Substitutions in an antibody Fv designed against Hfq

The target is Hfq, an RNA-binding protein, here from Alphaproteobacteria. The site lies mostly on its β-strands, where hydrophobic side chains sit beside arginines.

Target sequence: MDSHNVQDVFLSHLHTKRTPVTVFLMNGIRLLGTIDSFDKFSLVLRRDRHSQIVYKHTISTIVPLTVVQLFERQGSPQQGRTLSLRS

Starting Fv: VH: QVQLQESGPGLVKPSETLSVTCTVSGGSISSELSDWGWIRQPPGKGLEWIGSIFNNVVPNYNPSLKSRVTISVDTSKNQFSLKLSSVTAADTAVYYCARGQLEDSDNPFIIEDSGFAHWGQGTLVTVSS VL: DIQMTQSPSTLSASVGDSVTITCRASQSVSNNLAWYQQKPGKAPKLLIYKVSSLQSGVPSRFSGSGSGTEFTLTISSLQPDDFATYYCQQLYGYTYTFGQGTKLEIK

Predicted complex (target, then binder):
């Protein structure tokens, strides 16, 4: 029996590492935050002092900021930082 | 300041693949939240958005070109590239790379591209025998 | 796909005039609309974002208004430097679309 669940492995990794993510919704909206918690049907995003539930069926893709970064070495410097759009 | 510069072949034969590269300096593609876009302009005509890549991972393409377009990022060189396959004379244009300006919205989680604020100088690519 | 239609295609005006360029979307783009100026041989320059917000360094004689499907760029008291081609662009959702452009010519 294959117990592997790609979604749960991916989400658990992002949650545990507190990796900032961009969540793309099916309607084109982009949400920026960290995954605070998740279950079978939903996840909770956190940004600064705000939290928002997002239902998984509304999600197109979830993109980690630093692991785009699928090539990055262990110890990525992005953990725990405040999310900012200023360049 | 962020600066963008296109480099390309100048001339491409019909049916081949057009390839243009944008080199970014004064900023980092891998660490900045931005749309990195390709826009073209045939001589004497208007602007056409080809596609963008967000956070060097998520490409979005103009539906009219989607079957022929690939946008990719080389983080080690701080470059992003456009490949357009099966070109014809209609693909002759000045090709621009550009960086999008992201803004927060009223919703504290939503981020939006509000416009392309930084542009390269453009490079002409001619499709001819 | 969202189509953007600009009008007029060409506009003749004199220094000191005020002009208005209109951009219409085939469906609502909310407030996700930008305006660009382009001079021959140069890359476009972002003038206005989010319908009415002036980009840094853009003179206050440029203004934008509208919402949903209909948007305007107004240039009051035209200067010689303002004769150029202007483009709107919608940035709603996953795909972005430019209008066809409006060429502003000196009369």
């Amino acid at each position: 029996m294959d117990s592997h669940n790609v979604q749960d492995v991916f989400l658990s990794h992002l949650h545990t590492k507190r990796t900032p993510v961009t969540v793309f919704l099916m309607n084109g909206i982009r949400l920026l935050g960290t995954i605070d918690s998740f279950d079978k049907f939903s996840l909770v995003l956190r940004r600064d002092r705000h939290s928002q539930i997002v239902y998984k069926h509304t999600i197109s893709t979830i993109v980690p900021l630093t692991v785009v970064q699928l090539f990055e070495r262990q110890g990525s410097p992005q953990q725990g930082r405040t999310l900012s759009l200023r360049s | 300041q962020v600066q963008l510069q296109e480099s390309g072949p100048g001339l491409v034969k019909p049916s081949e693949t057009l390839s243009v590269t944008c080199t970014v300096s004064g900023g980092s593609i891998s660490s900045e939240l931005s749309d990195w876009g390709w826009i073209r302009q045939p001589p004497g005509k208007g602007l056409e958005w080809i596609g963008s890549i967000f956070n060097n991972v998520v490409p979005n393409y103009n539906p009219s070109l989607k079957s022929r377009v690939t946008i990719s990022v080389d983080t080690s060189k701080n470059q992003f590239s456009l490949k357009l396959s099966s070109v014809t004379a209609a693909d002759t244009a000045v090709y621009y790379c550009a960086r999008g300006q992201l803004e927060d919205s009223d919703n504290p989680f939503i981020i939006e591209d509000s416009g392309f604020a930084h542009w390269g100088q453009g490079t002409l690519v001619t499709v001819s025998s | 796909d969202i189509q953007m239609t600009q009008s007029p295609s060409t506009l003749s005006a004199s220094v000191g005039d005020s002009v208005t360029i209109t951009c219409r979307a085939s469906q609502s783009v909310s407030n996700n609309l930008a305006w660009y100026q382009q001079k021959p041989g140069k890359a476009p320059k972002l003038l206005i974002y989010k319908v009415s917000s002036l980009q840094s360094g853009v003179p206050s004689r440029f203004s934008g208004s509208g919402s949903g499907t209909e948007f305007t760029l107004t240039i009051s008291s035209l200067q010689p430097d303002d004769f150029a081609t202007y483009y709107c662009q919608q940035l709603y959702g996953y795909t972005y679309t430019f209008g066809q452009g409006t060429k502003l010519e000196i009369k």

Numbering is sequential along each chain. H: and L: mark the binder's heavy and light chains, and target residues have no prefix. All structures and outcomes are computed, so each verdict rests on a prediction rather than an assay. Each trial is compared with the parent sequence, the best design up to that point.

1. L:Gly93, which grazes Gly28, is changed to Ser. The predicted effect is inconsequential, and the parent sequence stays. Serine makes no lasting contact, which suggests that the original touch contributes little.

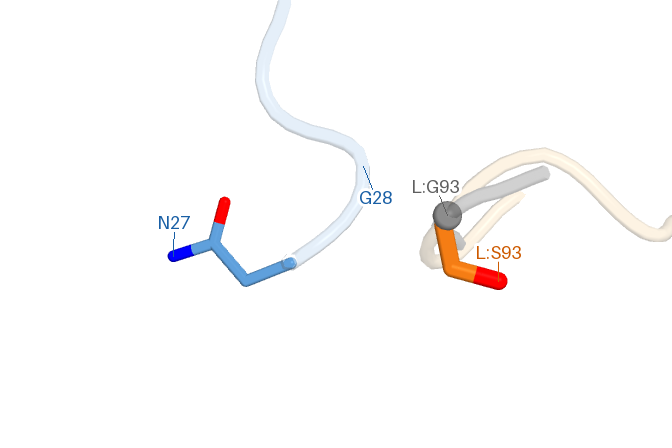
L:Gly93 to Ser near Asn27 and Gly28, with the old residue gray, the new one orange and the target blue. These views use one predicted model apiece and draw its polar contacts as dashes; the text goes by what most predictions agree on, which may be fewer bonds.

2. The substitutions are H:Ser30 to Thr, H:Leu33 to Ile, H:Asp104 to Thr and H:Phe109 to Leu. H:Ser30 is free of the target, H:Leu33 meets Leu32, Leu65 and Leu85, and H:Asp104 forms a salt bridge with Arg47. H:Phe109 lies against Leu31, Leu45–Arg47 and His50–Gln52, and pairs its backbone with Leu32. If all four are introduced, predicted binding hardly changes, so none is kept. The salt bridge and several side-chain contacts go, but H:Leu109 preserves the backbone bond and still reaches Arg46, Arg47, Ser51 and Gln52, which may suffice.

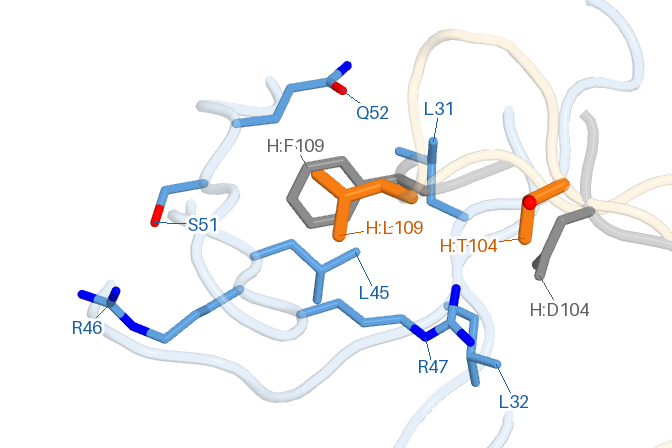
H:Phe109 to Leu and H:Asp104 to Thr, with Leu32, Arg47 and Gln52.

3. This trial combines H:Leu102 to Phe, H:Ile110 to Leu, H:Ile111 to Lys and L:Tyr94 to Thr. H:Leu102 brushes Arg30, H:Ile110 rests on Ile29, and H:Ile111 touches Arg30 and Leu32 while pairing backbones with Arg30. L:Tyr94 covers Gly28 and hydrogen-bonds to the Leu25 backbone. The variant is predicted to bind far worse and is dropped. No reliable complex emerges. A lysine beside Arg30 could be repelled, but any of the four may be responsible.

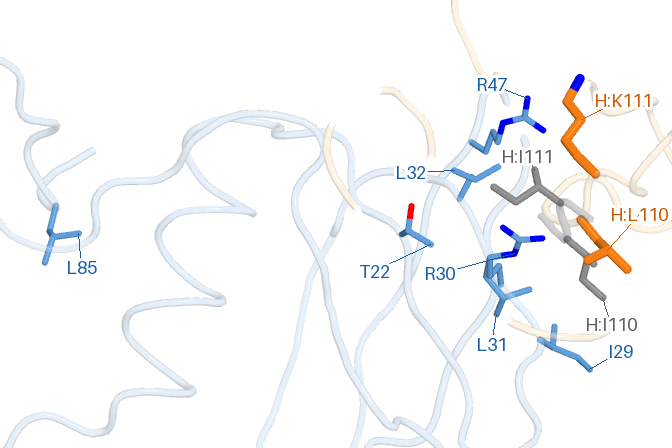
H:Ile111 to Lys and H:Ile110 to Leu, with Ile29, Arg30 and Leu32.

4. H:Phe54 to Pro accompanies H:Glu103 to Trp. The phenylalanine in CDR-H2 contacts Thr22, Phe24 and Arg30, whereas the glutamate has no steady partner. The computed verdict is a large loss, and the pair is discarded. The model cannot place the Fv with confidence. Proline removes an aromatic surface and restricts the backbone, a plausible cause, although the tryptophan cannot be excluded.

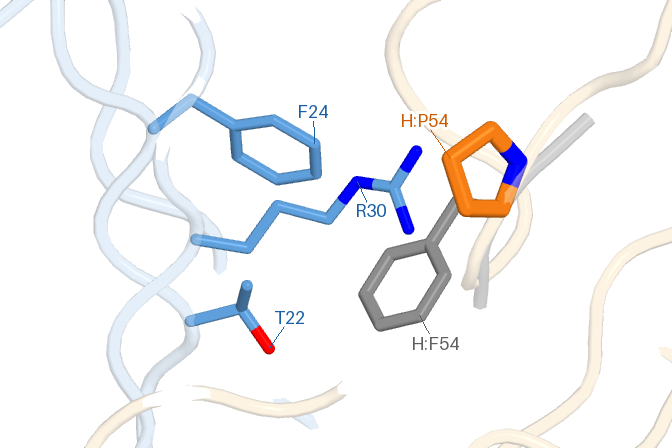
H:Phe54 to Pro, with Thr22, Phe24 and Arg30.

5. H:Asp113 to Pro is paired with L:Thr95 to Val. The aspartate only skims Arg30, and the threonine makes no stable contact. In silico, the pair should raise affinity, and it enters the parent sequence. H:Pro113 lies against Arg30, while L:Val95 stays clear of the target. Arg30 loses its salt bridge to H:Asp35 but gains a hydrogen bond to the L:Gly93 backbone and contact with L:Tyr94, which also bonds to the Ile29 backbone. Closer engagement of CDR-L3 may explain the gain.

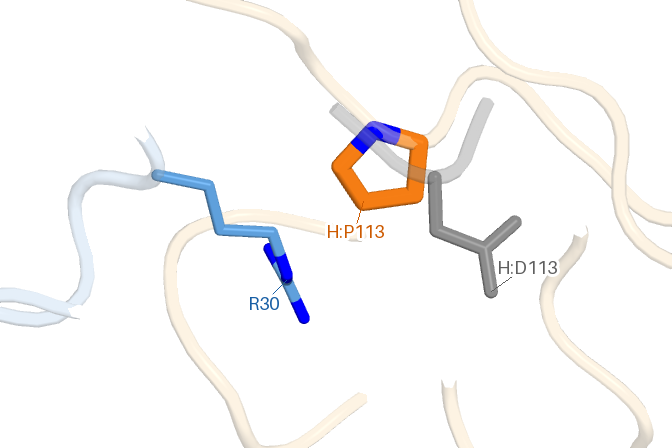
H:Asp113 to Pro, beside Arg30.

6. The substitutions are H:Leu33 to Tyr, H:Asp104 to Ser, L:Tyr94 to Phe and L:Tyr96 to Gln. In the parent, H:Leu33 touches Leu65, H:Asp104 pairs with Arg47, L:Tyr94 bonds to the Leu25 and Ile29 backbones, and L:Tyr96 bonds to Arg30. With these changes, the modelled complex seems much more loosely bound, and they are rejected. All those interactions vanish, as does the L:Gly93 bond. H:Tyr33 meets Leu32 instead, and L:Phe94 lies along Met26–Gly28. Since trial 2 tolerates losing the salt bridge, the light-chain hydrogen bonds are likelier suspects.

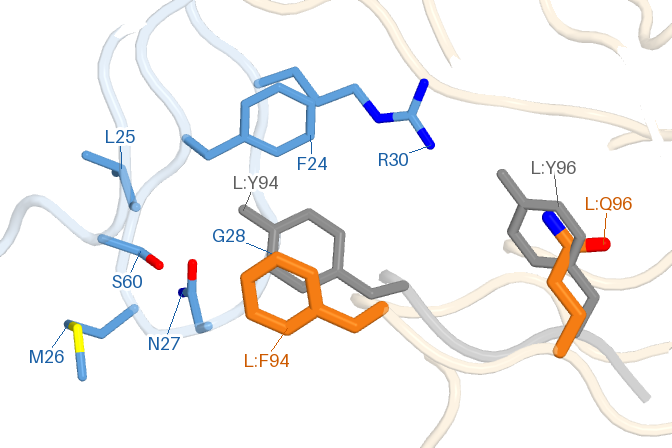
L:Tyr94 to Phe and L:Tyr96 to Gln, with Leu25, Gly28 and Arg30.

7. H:Glu32, a CDR-H1 residue without a persistent contact, is changed to Ala. The predicted effect is beneficial, and the substitution is carried forward. Alanine settles against Leu65, and H:Leu102 closes on Arg30 as H:Phe54 and H:Pro113 ease away from it. A small nonpolar group probably suits the neighbouring leucine better than a carboxylate does.

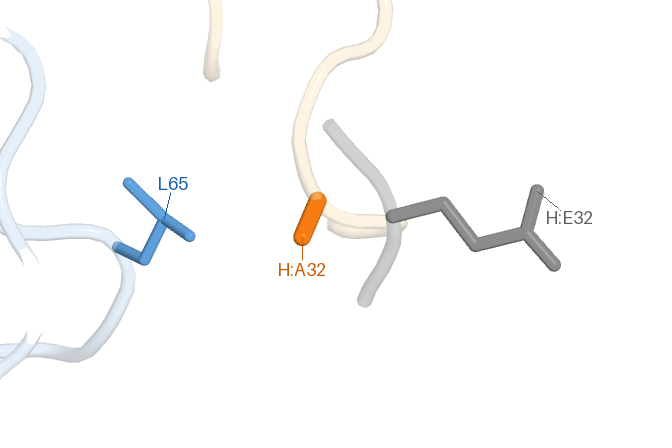
H:Glu32 to Ala, beside Leu65.

8. H:Phe109 to Lys and L:Tyr96 to Lys replace the ring beside Leu31 and Arg47 and a hydrogen-bond partner of Arg30. If both are introduced, binding is expected to be severely impaired, so the parent stands. The prediction yields no dependable arrangement. Each lysine brings positive charge toward an arginine, and either could be unfavorable.

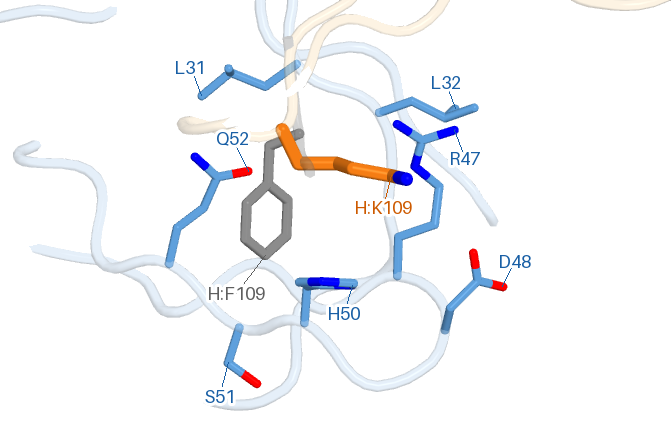
H:Phe109 to Lys, with Leu31, Arg47 and Gln52.

9. This trial makes H:Asp104 to Ile, H:Ile111 to Leu, L:Tyr94 to Lys and L:Tyr96 to Thr. The old residues supply the Arg47 salt bridge, contacts with Arg30 and Leu32, bonds to the Leu25 and Ile29 backbones, and a bond to Arg30, respectively. The variant is predicted to bind far worse and is set aside. The Fv shifts. H:Leu111 keeps its predecessor's contacts and H:Ile104 meets Leu32 and Arg47, but L:Lys94 retains only Gly28 and L:Thr96 disengages, again pointing to the tyrosines.

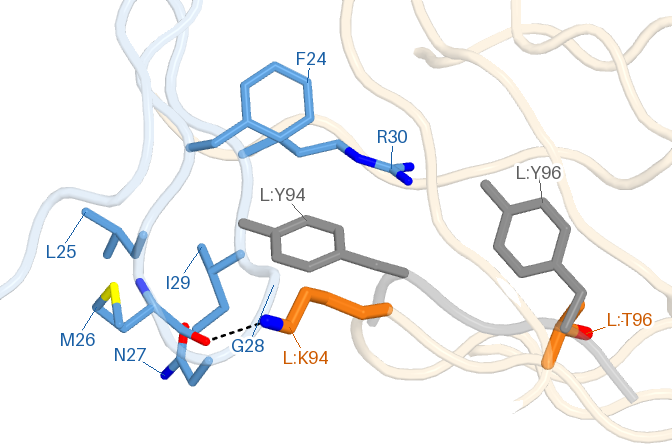
L:Tyr94 to Lys and L:Tyr96 to Thr, with Leu25, Ile29 and Arg30.

10. H:Pro113, now only marginally in touch with Arg30, is changed to Gln. The computed verdict is a large loss, and proline stays. Glutamine touches Arg30 just as lightly, yet the Fv moves. H:Phe54 regains Arg30, but H:Leu102 and L:Gly93 lose it, and H:Val58 leaves Val63. Proline therefore seems to act by shaping CDR-H3 more than through its own contact.

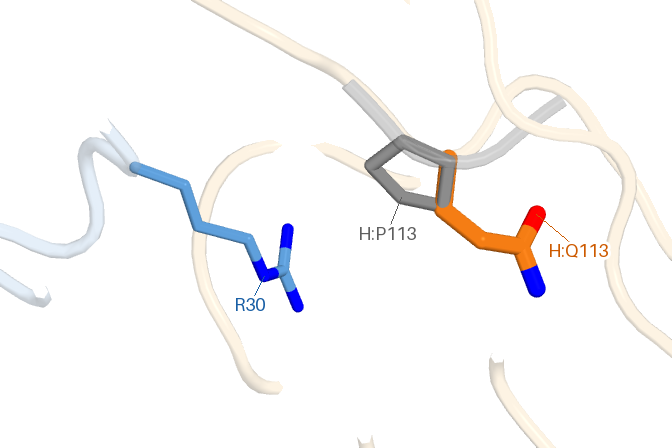
H:Pro113 to Gln, beside Arg30.

11. The substitutions are H:Phe109 to Tyr, H:Pro113 to Val, L:Tyr94 to Phe and L:Tyr96 to Asn. They alter the ring beside Leu31, the proline near Arg30, and both hydrogen-bonding tyrosines of CDR-L3. In silico, the set should lower affinity sharply, and it is not adopted. No trustworthy complex is obtained. Losing the proline or the tyrosines could account for this, so tyrosine at H:109 cannot be judged separately.

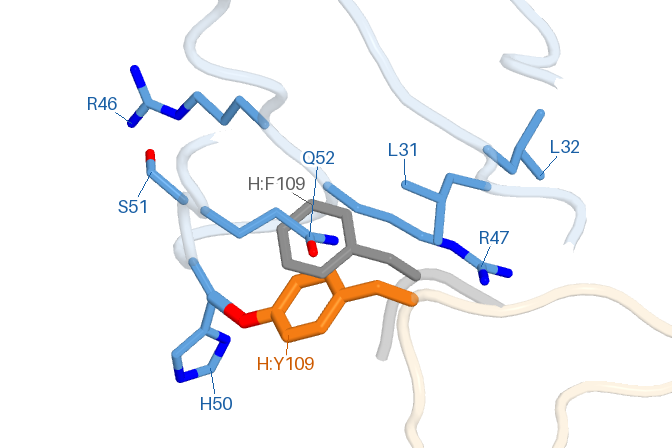
H:Phe109 to Tyr, with Leu31, Arg47 and His50.

12. H:Phe54 to Trp and H:Leu102 to Phe enlarge residues that contact Thr22 and Phe24, and Arg30, respectively. With both, the modelled complex seems about as tightly bound, and the parent is retained. Each new ring touches Arg30, and the tryptophan keeps Thr22 and Phe24. However, the Fv shifts, separating H:Leu33 from Leu65 and breaking the L:Gly93 bond, so gains and losses may cancel.

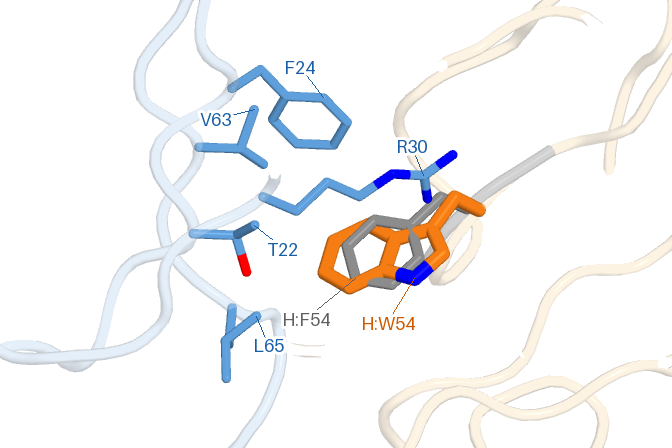
H:Phe54 to Trp, with Thr22, Phe24 and Arg30.

13. This trial combines H:Ser30 to Thr, H:Val58 to Lys, H:Pro59 to Thr and H:Leu102 to Tyr. H:Val58 contacts Phe24, Thr61 and Val63, H:Leu102 rests against Arg30, and the other two have no regular partner. The predicted effect is beneficial, and all four join the parent sequence. H:Tyr102 adds a hydrogen bond to Arg30, H:Lys58 keeps Phe24 and Thr61, and neither threonine engages the target. The new bond is an attractive explanation, though it is not tested alone.

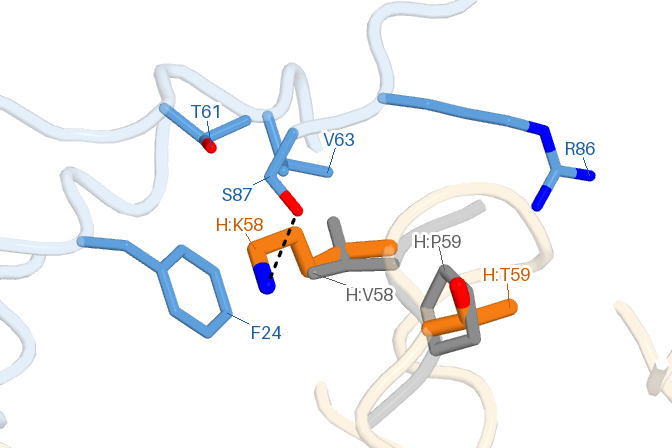
H:Val58 to Lys and H:Pro59 to Thr, with Phe24, Thr61 and Val63.

14. H:Pro108 to Gln accompanies L:Tyr94 to Leu. The proline touches His50 and bonds to Arg47 through its backbone. The tyrosine contacts Phe24, Leu25, Gly28 and Arg30 and makes its two bonds to the target backbone. If the pair is introduced, predicted binding is impaired, so it is left out. H:Gln108 preserves both interactions, whereas L:Leu94 reaches only Phe24, making the missing phenol ring the more probable cause.

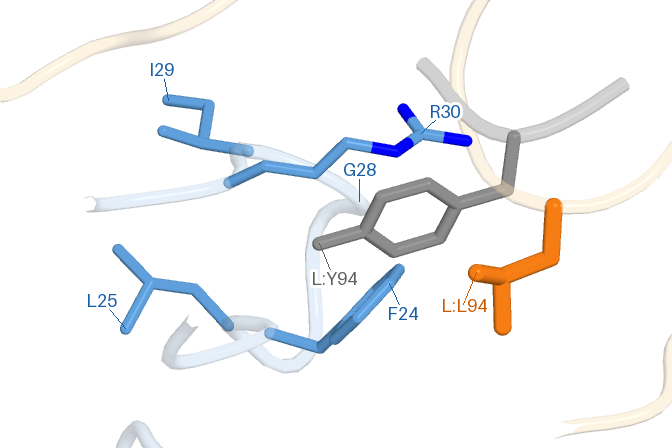
L:Tyr94 to Leu, with Phe24, Leu25, Ile29 and Arg30.

15. The substitutions are H:Asn55 to Arg, H:Ile111 to Thr, L:Gly93 to Leu and L:Tyr94 to Ala. H:Asn55 bonds to the Pro64 backbone and touches Leu65, while the other three all engage Arg30. The variant is predicted to bind far worse and is dropped. H:Arg55 adds a bond to the Leu65 backbone, L:Leu93 meets Asn27–Ile29, and the H:Asp35 salt bridge returns. These apparently cannot offset the losses: H:Thr111 holds Arg30 only by its backbone, the L:93 bond disappears, L:Ala94 merely grazes Gly28, and H:Leu33 leaves Leu65.

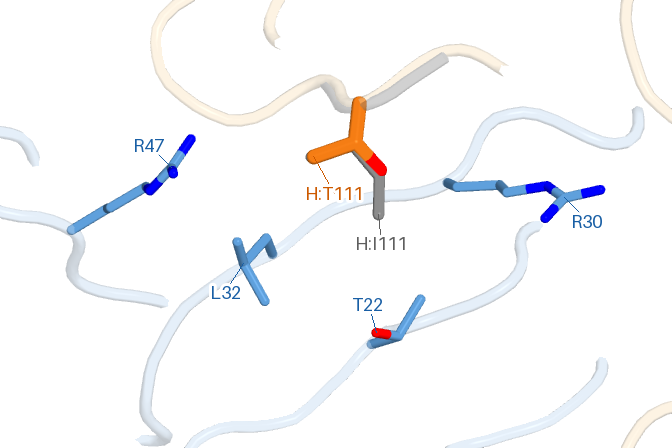
H:Ile111 to Thr, with Arg30 and Leu32.

16. H:Asn56, which has no steady partner on the target, is changed to Trp. The computed verdict is neutral, and asparagine remains. Tryptophan reaches Thr66, but this contact at the edge of the site appears to add little.

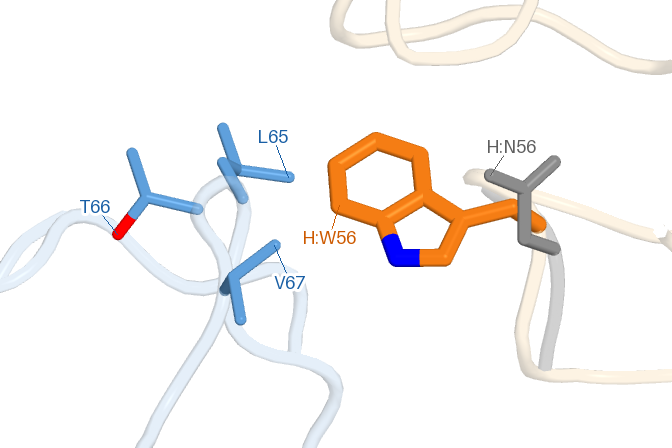
H:Asn56 to Trp, with Leu65, Thr66 and Val67.

The best design is that of trial 13, which also carries the substitutions of trials 5 and 7. It is predicted to bind far better than the starting Fv, with a confidently modelled interface.

Final Fv: VH: QVQLQESGPGLVKPSETLSVTCTVSGGSITSALSDWGWIRQPPGKGLEWIGSIFNNVKTNYNPSLKSRVTISVDTSKNQFSLKLSSVTAADTAVYYCARGQYEDSDNPFIIEPSGFAHWGQGTLVTVSS VL: DIQMTQSPSTLSASVGDSVTITCRASQSVSNNLAWYQQKPGKAPKLLIYKVSSLQSGVPSRFSGSGSGTEFTLTISSLQPDDFATYYCQQLYGYVYTFGQGTKLEIK

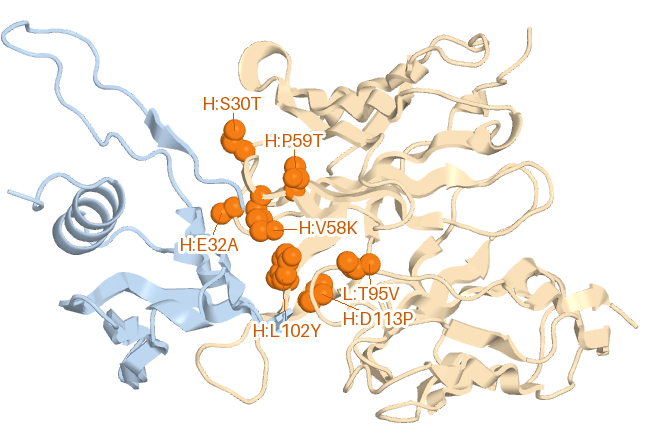
The final complex, with the target pale blue, the binder pale orange and the side chains that differ from the start as orange spheres.

The predictions favor a binder that surrounds Arg30 with hydrogen bonds, here from H:Tyr102, L:Tyr96 and the L:Gly93 backbone, and pairs its CDR-H3 backbone with Arg30 and Leu32 through H:111 and H:109. Hydrophobic side chains suit that stretch, with isoleucines at H:110 and H:111 and phenylalanine, or possibly leucine, at H:109. Tyrosine is preferred at L:94, where it covers Phe24 and Gly28 and bonds to the target backbone. An aromatic ring at H:54 suits Thr22 and Phe24. The clearest single-residue evidence supports proline at H:113 and alanine at H:32, next to Leu65.

The predictions disfavor replacing either CDR-L3 tyrosine, placing lysine at H:109 or H:111, and putting proline at H:54, although each appears only alongside other substitutions. The Arg47 salt bridge seems dispensable in at least one combination, and added bulk at H:56 brings no predicted benefit.